# Designing an antibody against a DUF465 protein

The target is a DUF465 domain-containing protein from Eubacteriales, or possibly one domain of it. Its binding site is mostly helical, with hydrophobic patches among polar and charged residues.

Target sequence: MCEMTDLERLAAYDRMYADLLREREQVLSNMERLRAAGKNRGVTYQQLLAQKLTVQNLIGRFEIYGIRET

Starting antibody Fv: VH: EVQLVQSGAEVKKPGSSVKVSCKASGGTFKNYAISWVRQAPGQGLEWMGGILPIVGRTNYAQKFQGRVTITADESTSTAYMELSSLRSEDTAVYYCARAPIFYTSPNSDDPSWGQGTLVTVSS VL: NFMLTQPHSVSESPGKTVTISCTRSSGNILRSDVYWYQQRPGSAPTTVIYRDGNRPSGVPDRFSGSIDSSSNSASLTISGLKTEDEADYYCQSADISRLIGVFGGGTKLTVL

The two are predicted to dock like this:
Amino acid sequence: MCEMTDLERLAAYDRMYADLLREREQVLSNMERLRAAGKNRGVTYQQLLAQKLTVQNLIGRFEIYGIRET
Amino acid sequence: EVQLVQSGAEVKKPGSSVKVSCKASGGTFKNYAISWVRQAPGQGLEWMGGILPIVGRTNYAQKFQGRVTITADESTSTAYMELSSLRSEDTAVYYCARAPIFYTSPNSDDPSWGQGTLVTVSS
Amino acid sequence: NFMLTQPHSVSESPGKTVTISCTRSSGNILRSDVYWYQQRPGSAPTTVIYRDGNRPSGVPDRFSGSIDSSSNSASLTISGLKTEDEADYYCQSADISRLIGVFGGGTKLTVL
Repeated sequence: MCEMTDLERLAAYDRMYADLLREREQVLSNMERLRAAGKNRGVTYQQLLAQKLTVQNLIGRFEIYGIRET
Repeated sequence: EVQLVQSGAEVKKPGSSVKVSCKASGGTFKNYAISWVRQAPGQGLEWMGGILPIVGRTNYAQKFQGRVTITADESTSTAYMELSSLRSEDTAVYYCARAPIFYTSPNSDDPSWGQGTLVTVSS
Repeated sequence: NFMLTQPHSVSESPGKTVTISCTRSSGNILRSDVYWYQQRPGSAPTTVIYRDGNRPSGVPDRFSGSIDSSSNSASLTISGLKTEDEADYYCQSADISRLIGVFGGGTKLTVL
């Protein structure tokens, strides 16, 4: 059985945080694309709003401990 | 319903300090951010700073950096704001406000405000 | 570092609709949450809209909030205006987990 080192565990958390930031940027980009096309009242836009909320909460779990985007 | 109850009005001399308390009744204190906002007579709302009691982190508006200290005591569900080196232009109503840190159920997510504490700084 | 700009005052007749704008000077308004507060003279502010378009319990459905990302702005819309709606209204752009909150300068609503 392989134990994860402290360094490997830190890298996993850092990757998770970085991936959340990337996902937020993708969600915001998709929302702007739909808004610019006049499609910001449909189901797809509403699903993006829900995804934005979920991703922001996950990012917030990191940020309250002082981990933040640079 | 959750209420924020602030300490009573204060009259202070220039150069002194004031410490205003904000006691939260109801809810889990750790789940909220506490902000302090002031309003000078005839003026708008001005954000001063806030605290995340769950981790003890603070942030202050640049205008107040070095003069304001915000603390919280989880055991009493009370936040405090201390403003030092008072001047006459610090005369204002000081509000505490709280908001959930995370996006939870809609009915529990709205910010609430204390009743306000008038601080008068006069010579 | 950014500012929120609101009109200084707006007025409209009872029964009509008014919209109060809140424009963010820099940074994407979508990366924060927008709150709207009502303040009557001598009283503490109360929340009428939180997190862009949500209404607290007890706030009439004639109050609504919206975001326009193309103009980097938020709007508070009050339909069916009543004389009791006469108050000061403040927007706030906030990121609670980072303890960032910026207020607009406030808008005085007069109901004629």

All structures and outcomes here are computed, and none is measured. H: and L: mark the antibody's heavy and light chains, each numbered sequentially, while target residues have no prefix. Each design modifies the template, meaning the best design so far.

Initially, the heavy chain gathers around Ile64 and Tyr65, with CDR-H3 reaching toward Leu53 and Asn57. CDR-L1 meets Glu25, Leu28 and Lys52, and CDR-L3 lies beside Glu63.

1. With threonine in place of H:Arg57 and arginine in place of H:Phe102, the design ranks worse. The original CDR-H2 arginine rests on Tyr65, and the CDR-H3 phenylalanine covers Asn57, Gly60, Arg61 and Ile64. A positive charge beside Arg61 may be unwelcome, but no reliable pose emerges and neither swap is isolated.

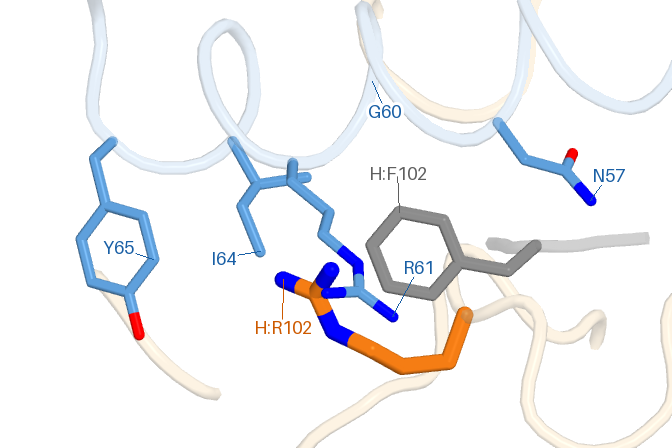
Arginine in place of H:Phe102 near Asn57, Arg61 and Ile64, with the old side chain gray, the new one orange and target residues blue. Dashes in these pictures mark polar contacts in a single prediction; a bond that most other predictions lack is treated as absent in the text.

2. Phenylalanine in place of L:Ser97, in CDR-L3, leaves the ranking about level. Serine touches Gly60 and hydrogen-bonds to Glu63, whereas the ring spreads over Asn57, Gly60 and Ile64. Extra packing may offset the lost bond. The template stays.

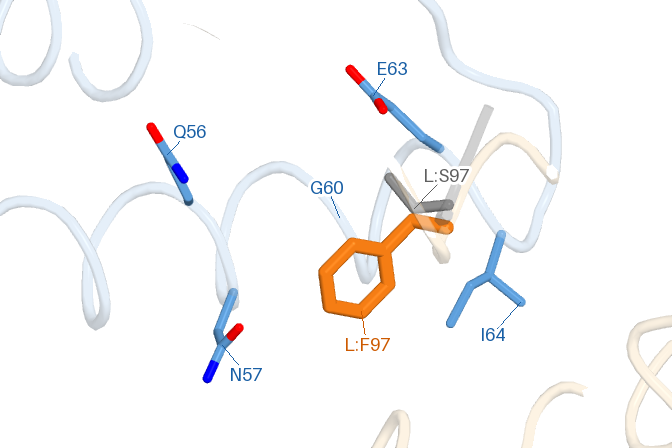
Phenylalanine in place of L:Ser97, with Asn57, Gly60, Glu63 and Ile64.

3. Tyrosine in place of H:Leu52 ranks better and enters the template. Both CDR-H2 side chains lie against Ile64, but the ring may cover it more fully. Elsewhere, L:Arg51 gains packing against Leu53 and a hydrogen bond to its backbone, so the benefit may be partly indirect.

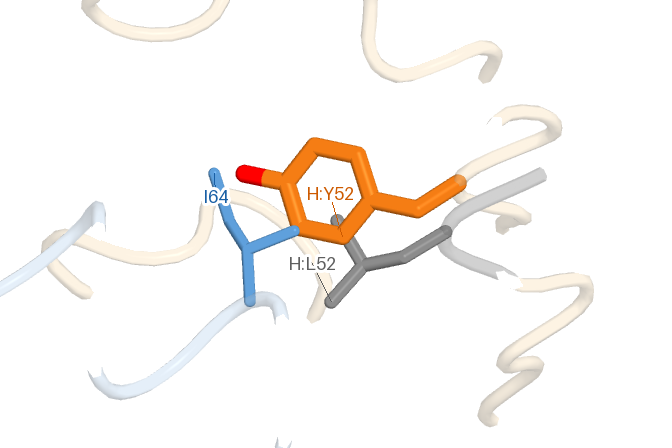
Tyrosine in place of H:Leu52, beside Ile64.

4. For tryptophan in place of H:Tyr103, the predicted effect is neutral. In this template the CDR-H3 tyrosine only grazes Arg61, and tryptophan merely brushes Asn57. Neither ring seems to contribute much, and tyrosine remains.

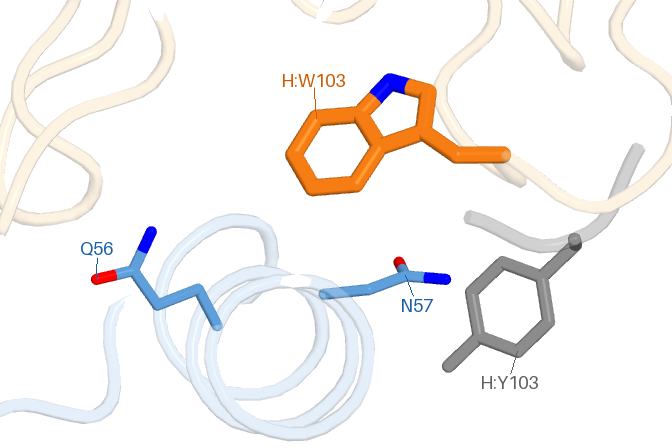
Tryptophan in place of H:Tyr103 near Gln56 and Asn57, with the old binder overlaid on the new pose.

5. Asparagine in place of L:Gly53 ranks about the same and is not kept. The CDR-L2 glycine has no consistent target contact. Asparagine skims Gln46, Leu49 and Leu53, apparently too lightly to matter.

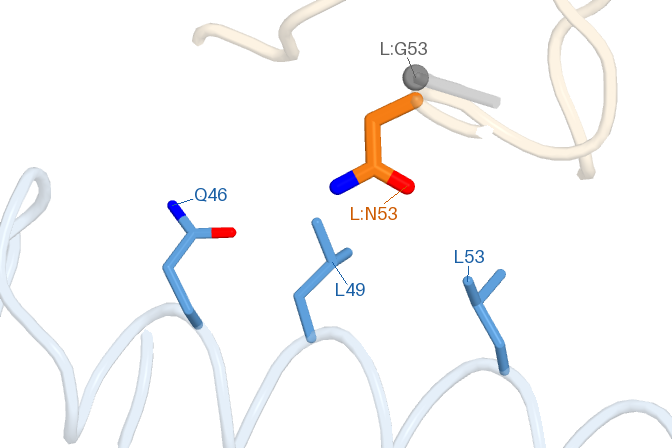
Asparagine in place of L:Gly53, with Gln46, Leu49 and Leu53.

6. With glutamate in place of L:Asp33 and alanine in place of L:Ser97, predicted binding is stronger. The longer CDR-L1 acid keeps the hydrogen bond to Gln56 and also reaches Leu53. Alanine settles on Gly60, while this template's serine lacks a steady partner. L:Leu30 adds packing against Met31 and Lys52, and L:Ser32 gains a backbone hydrogen bond to Lys52. Both swaps carry forward, though their contributions cannot be separated.

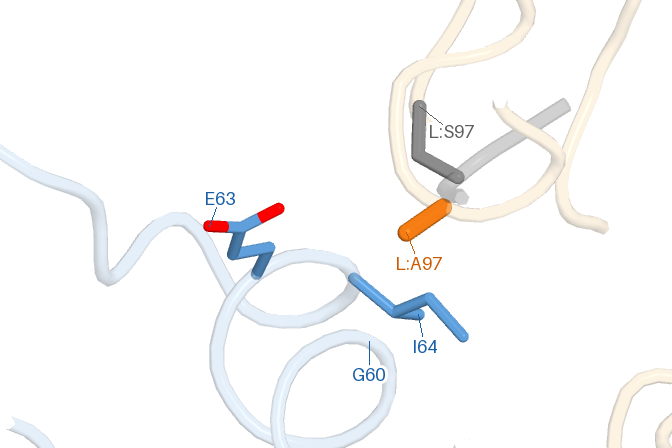
Alanine in place of L:Ser97, with Gly60, Glu63 and Ile64.

7. Glutamate in place of L:Leu30, together with leucine in place of L:Ala97, ranks far worse. L:Leu30 normally nestles against Leu28, Met31 and Lys52, and the alanine touches Gly60. Putting a charge into the leucine's greasy patch is plausibly costly, but the model cannot place this design confidently, and either swap could contribute.

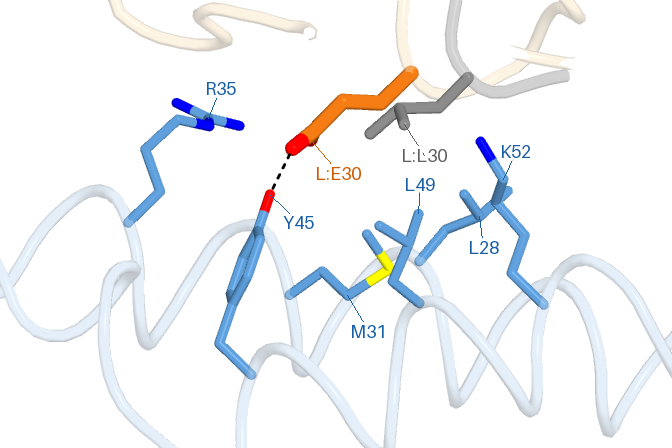
Glutamate in place of L:Leu30, with Leu28, Met31, Leu49 and Lys52.

8. Asparagine in place of L:Arg31 is strongly disfavored by the calculation. This CDR-L1 arginine forms a salt bridge with Glu25 and leans on Leu28. A short, neutral amide probably does neither job, although there is no dependable pose to inspect.

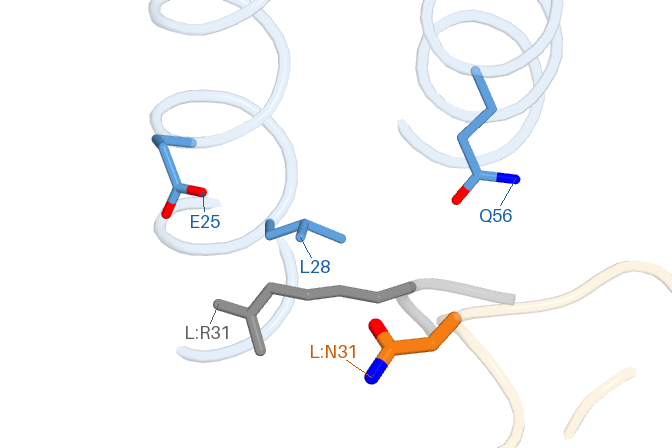
Asparagine in place of L:Arg31, with Glu25, Leu28 and Gln56.

9. Serine in place of L:Arg51 weakens predicted binding. This CDR-L2 position still touches Leu53 but loses the hydrogen bond to its backbone, which may require arginine's reach. The contact between L:Ala97 and Gly60 also disappears.

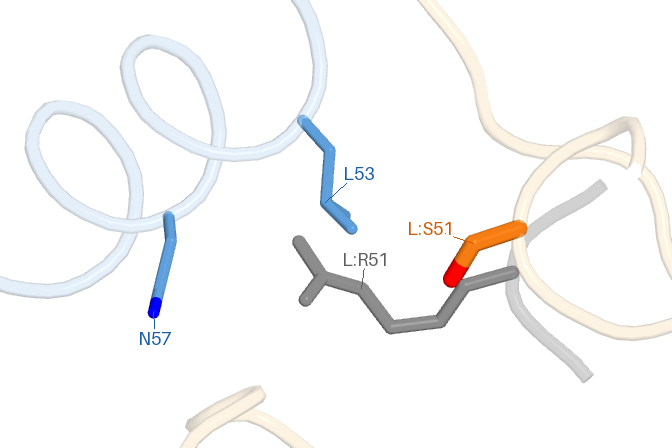
Serine in place of L:Arg51, beside Leu53 and Asn57.

10. Glutamate in place of H:Phe102 makes little difference to the ranking. Packing against Arg61 gives way to a salt bridge with it and contact with Asn57, while L:Arg98 loses its salt bridge to Glu63. Gains and losses may cancel, and the template keeps phenylalanine.

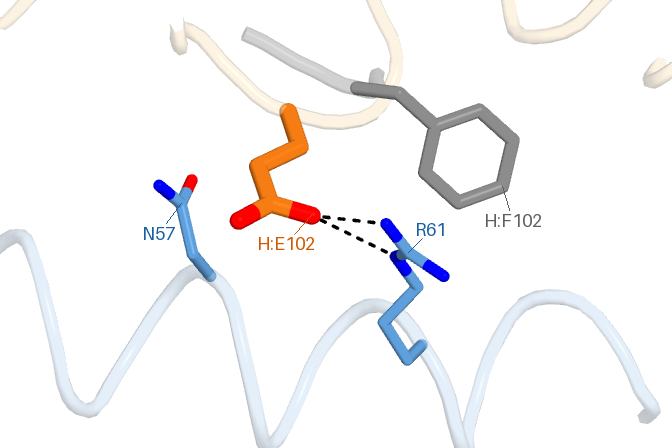
Glutamate in place of H:Phe102, with Asn57 and Arg61.

11. Tyrosine in place of H:Phe102 and arginine in place of L:Ser32 have a large negative predicted effect. Tyrosine preserves the Arg61 contact. Arginine loses serine's backbone hydrogen bond to Lys52 and hardly reaches Gln56 and Glu63, while L:Leu30 gives up its packing against Met31 and Lys52. This suggests a disturbed CDR-L1, though neither swap is tested alone.

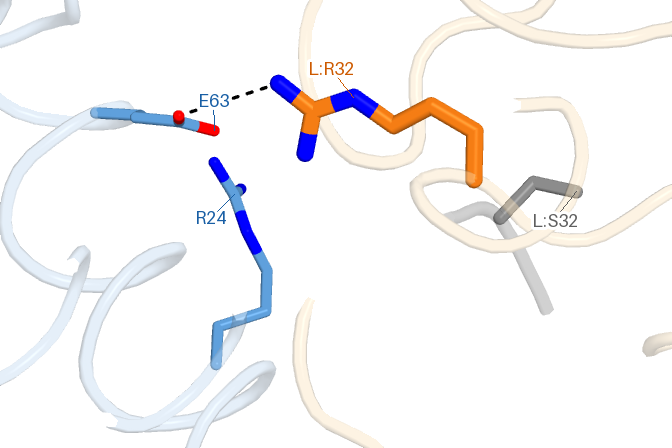
Arginine in place of L:Ser32, with Arg24 and Glu63.

12. Threonine in place of L:Ile96 is favored by the calculation and joins the template. The CDR-L3 isoleucine has no stable contact, whereas threonine meets Gln56 and hydrogen-bonds to Glu63. Its hydroxyl seems suited to this polar patch. A potentially repulsive approach between L:Asp95 and Glu63 also disappears, although so does the salt bridge from L:Arg98 to Glu63.

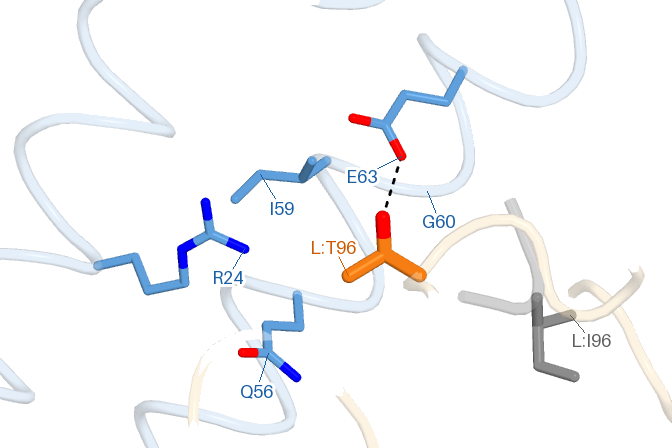
Threonine in place of L:Ile96 near Gln56 and Glu63, with the old binder overlaid on the new pose.

13. Valine in place of L:Arg51 ranks worse. Like serine, it keeps contact with Leu53 but loses the bond to its backbone. Added packing against Leu53 from H:Tyr103 and L:Tyr50 apparently cannot compensate.

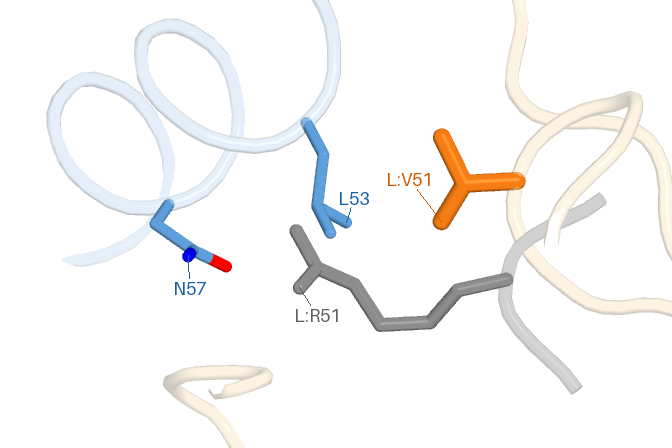
Valine in place of L:Arg51, beside Leu53 and Asn57.

14. With leucine in place of L:Arg51, predicted binding is much weaker. Its side chain cannot donate arginine's hydrogen bond and scarcely meets Leu53, which also loses contact with L:Glu33. Hydrophobic bulk appears to be a poor substitute here.

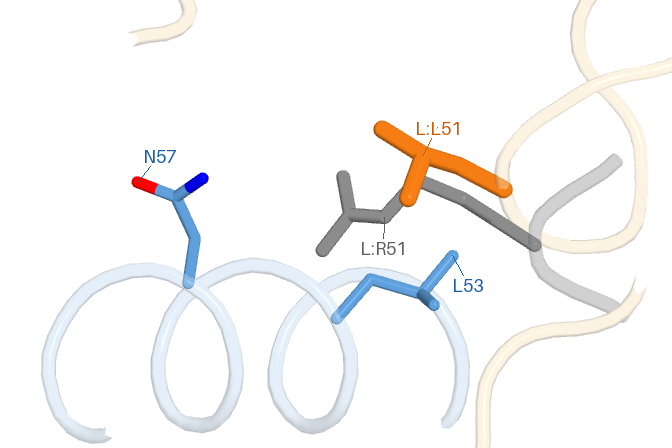
Leucine in place of L:Arg51, beside Leu53 and Asn57.

15. Leucine in place of H:Val55 has a negative predicted effect. Both CDR-H2 residues sit against Ile64 and Tyr65, so the contacts do not explain the difference.

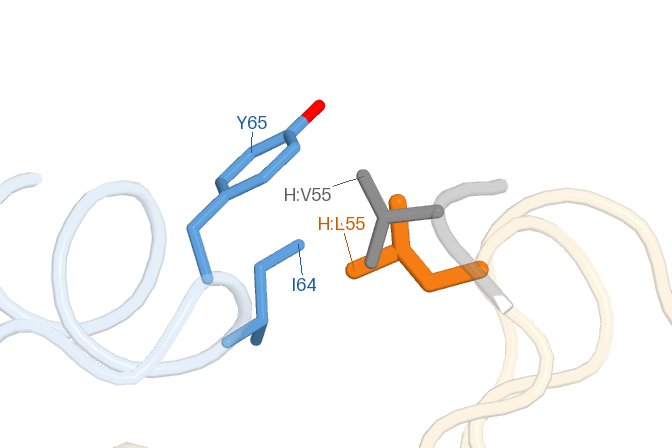
Leucine in place of H:Val55, with Ile64 and Tyr65.

16. Combining tyrosine in place of H:Val55 with leucine in place of H:Ile101 ranks far worse. Tyrosine keeps Tyr65 but loses Ile64, and H:Arg57 loses Gly66. The CDR-H3 leucine touches Ile64 just as isoleucine does. The valine's spot may be too tight for larger residues, but the second swap could also matter.

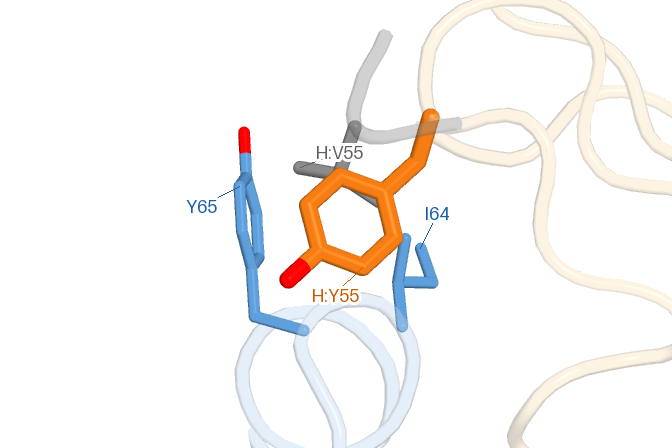
Tyrosine in place of H:Val55, with Ile64 and Tyr65.

Design 12 is the best overall. It ranks far better than the start, with moderate confidence in its predicted interface, and carries tyrosine in place of H:Leu52, glutamate in place of L:Asp33, threonine in place of L:Ile96 and alanine in place of L:Ser97.

Final sequence: VH: EVQLVQSGAEVKKPGSSVKVSCKASGGTFKNYAISWVRQAPGQGLEWMGGIYPIVGRTNYAQKFQGRVTITADESTSTAYMELSSLRSEDTAVYYCARAPIFYTSPNSDDPSWGQGTLVTVSS VL: NFMLTQPHSVSESPGKTVTISCTRSSGNILRSEVYWYQQRPGSAPTTVIYRDGNRPSGVPDRFSGSIDSSSNSASLTISGLKTEDEADYYCQSADTARLIGVFGGGTKLTVL

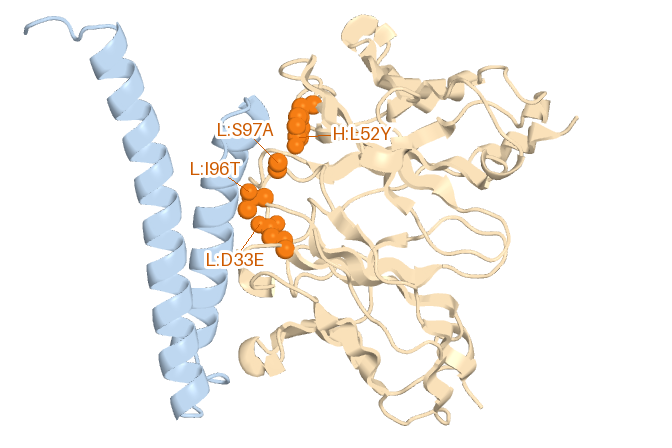
The final complex, with the target pale blue, the binder pale orange and side chains that differ from the start as orange spheres.

The predictions favor a binder that covers two hydrophobic patches and makes polar contacts between them. Around Ile64 and Tyr65, that means aromatic H:Tyr52 and compact H:Val55, supported by H:Arg57 and H:Ile101. At Leu28 and Met31, it means nonpolar L:Leu30, with L:Arg31 nearby to pair with Glu25. In between, the favored arrangement has hydrogen bonds from long L:Arg51 to the Leu53 backbone, acidic L:Glu33 to Gln56 and small, polar L:Thr96 to Glu63. H:Phe102 and H:Tyr103 tolerate some change.

The calculation argues against shortening L:Arg31 or L:Arg51 to neutral residues, and against enlarging H:Val55. Less certainly, because the evidence comes from paired swaps, it also disfavors a negative charge at L:Leu30 and a bulky, charged residue at L:Ser32.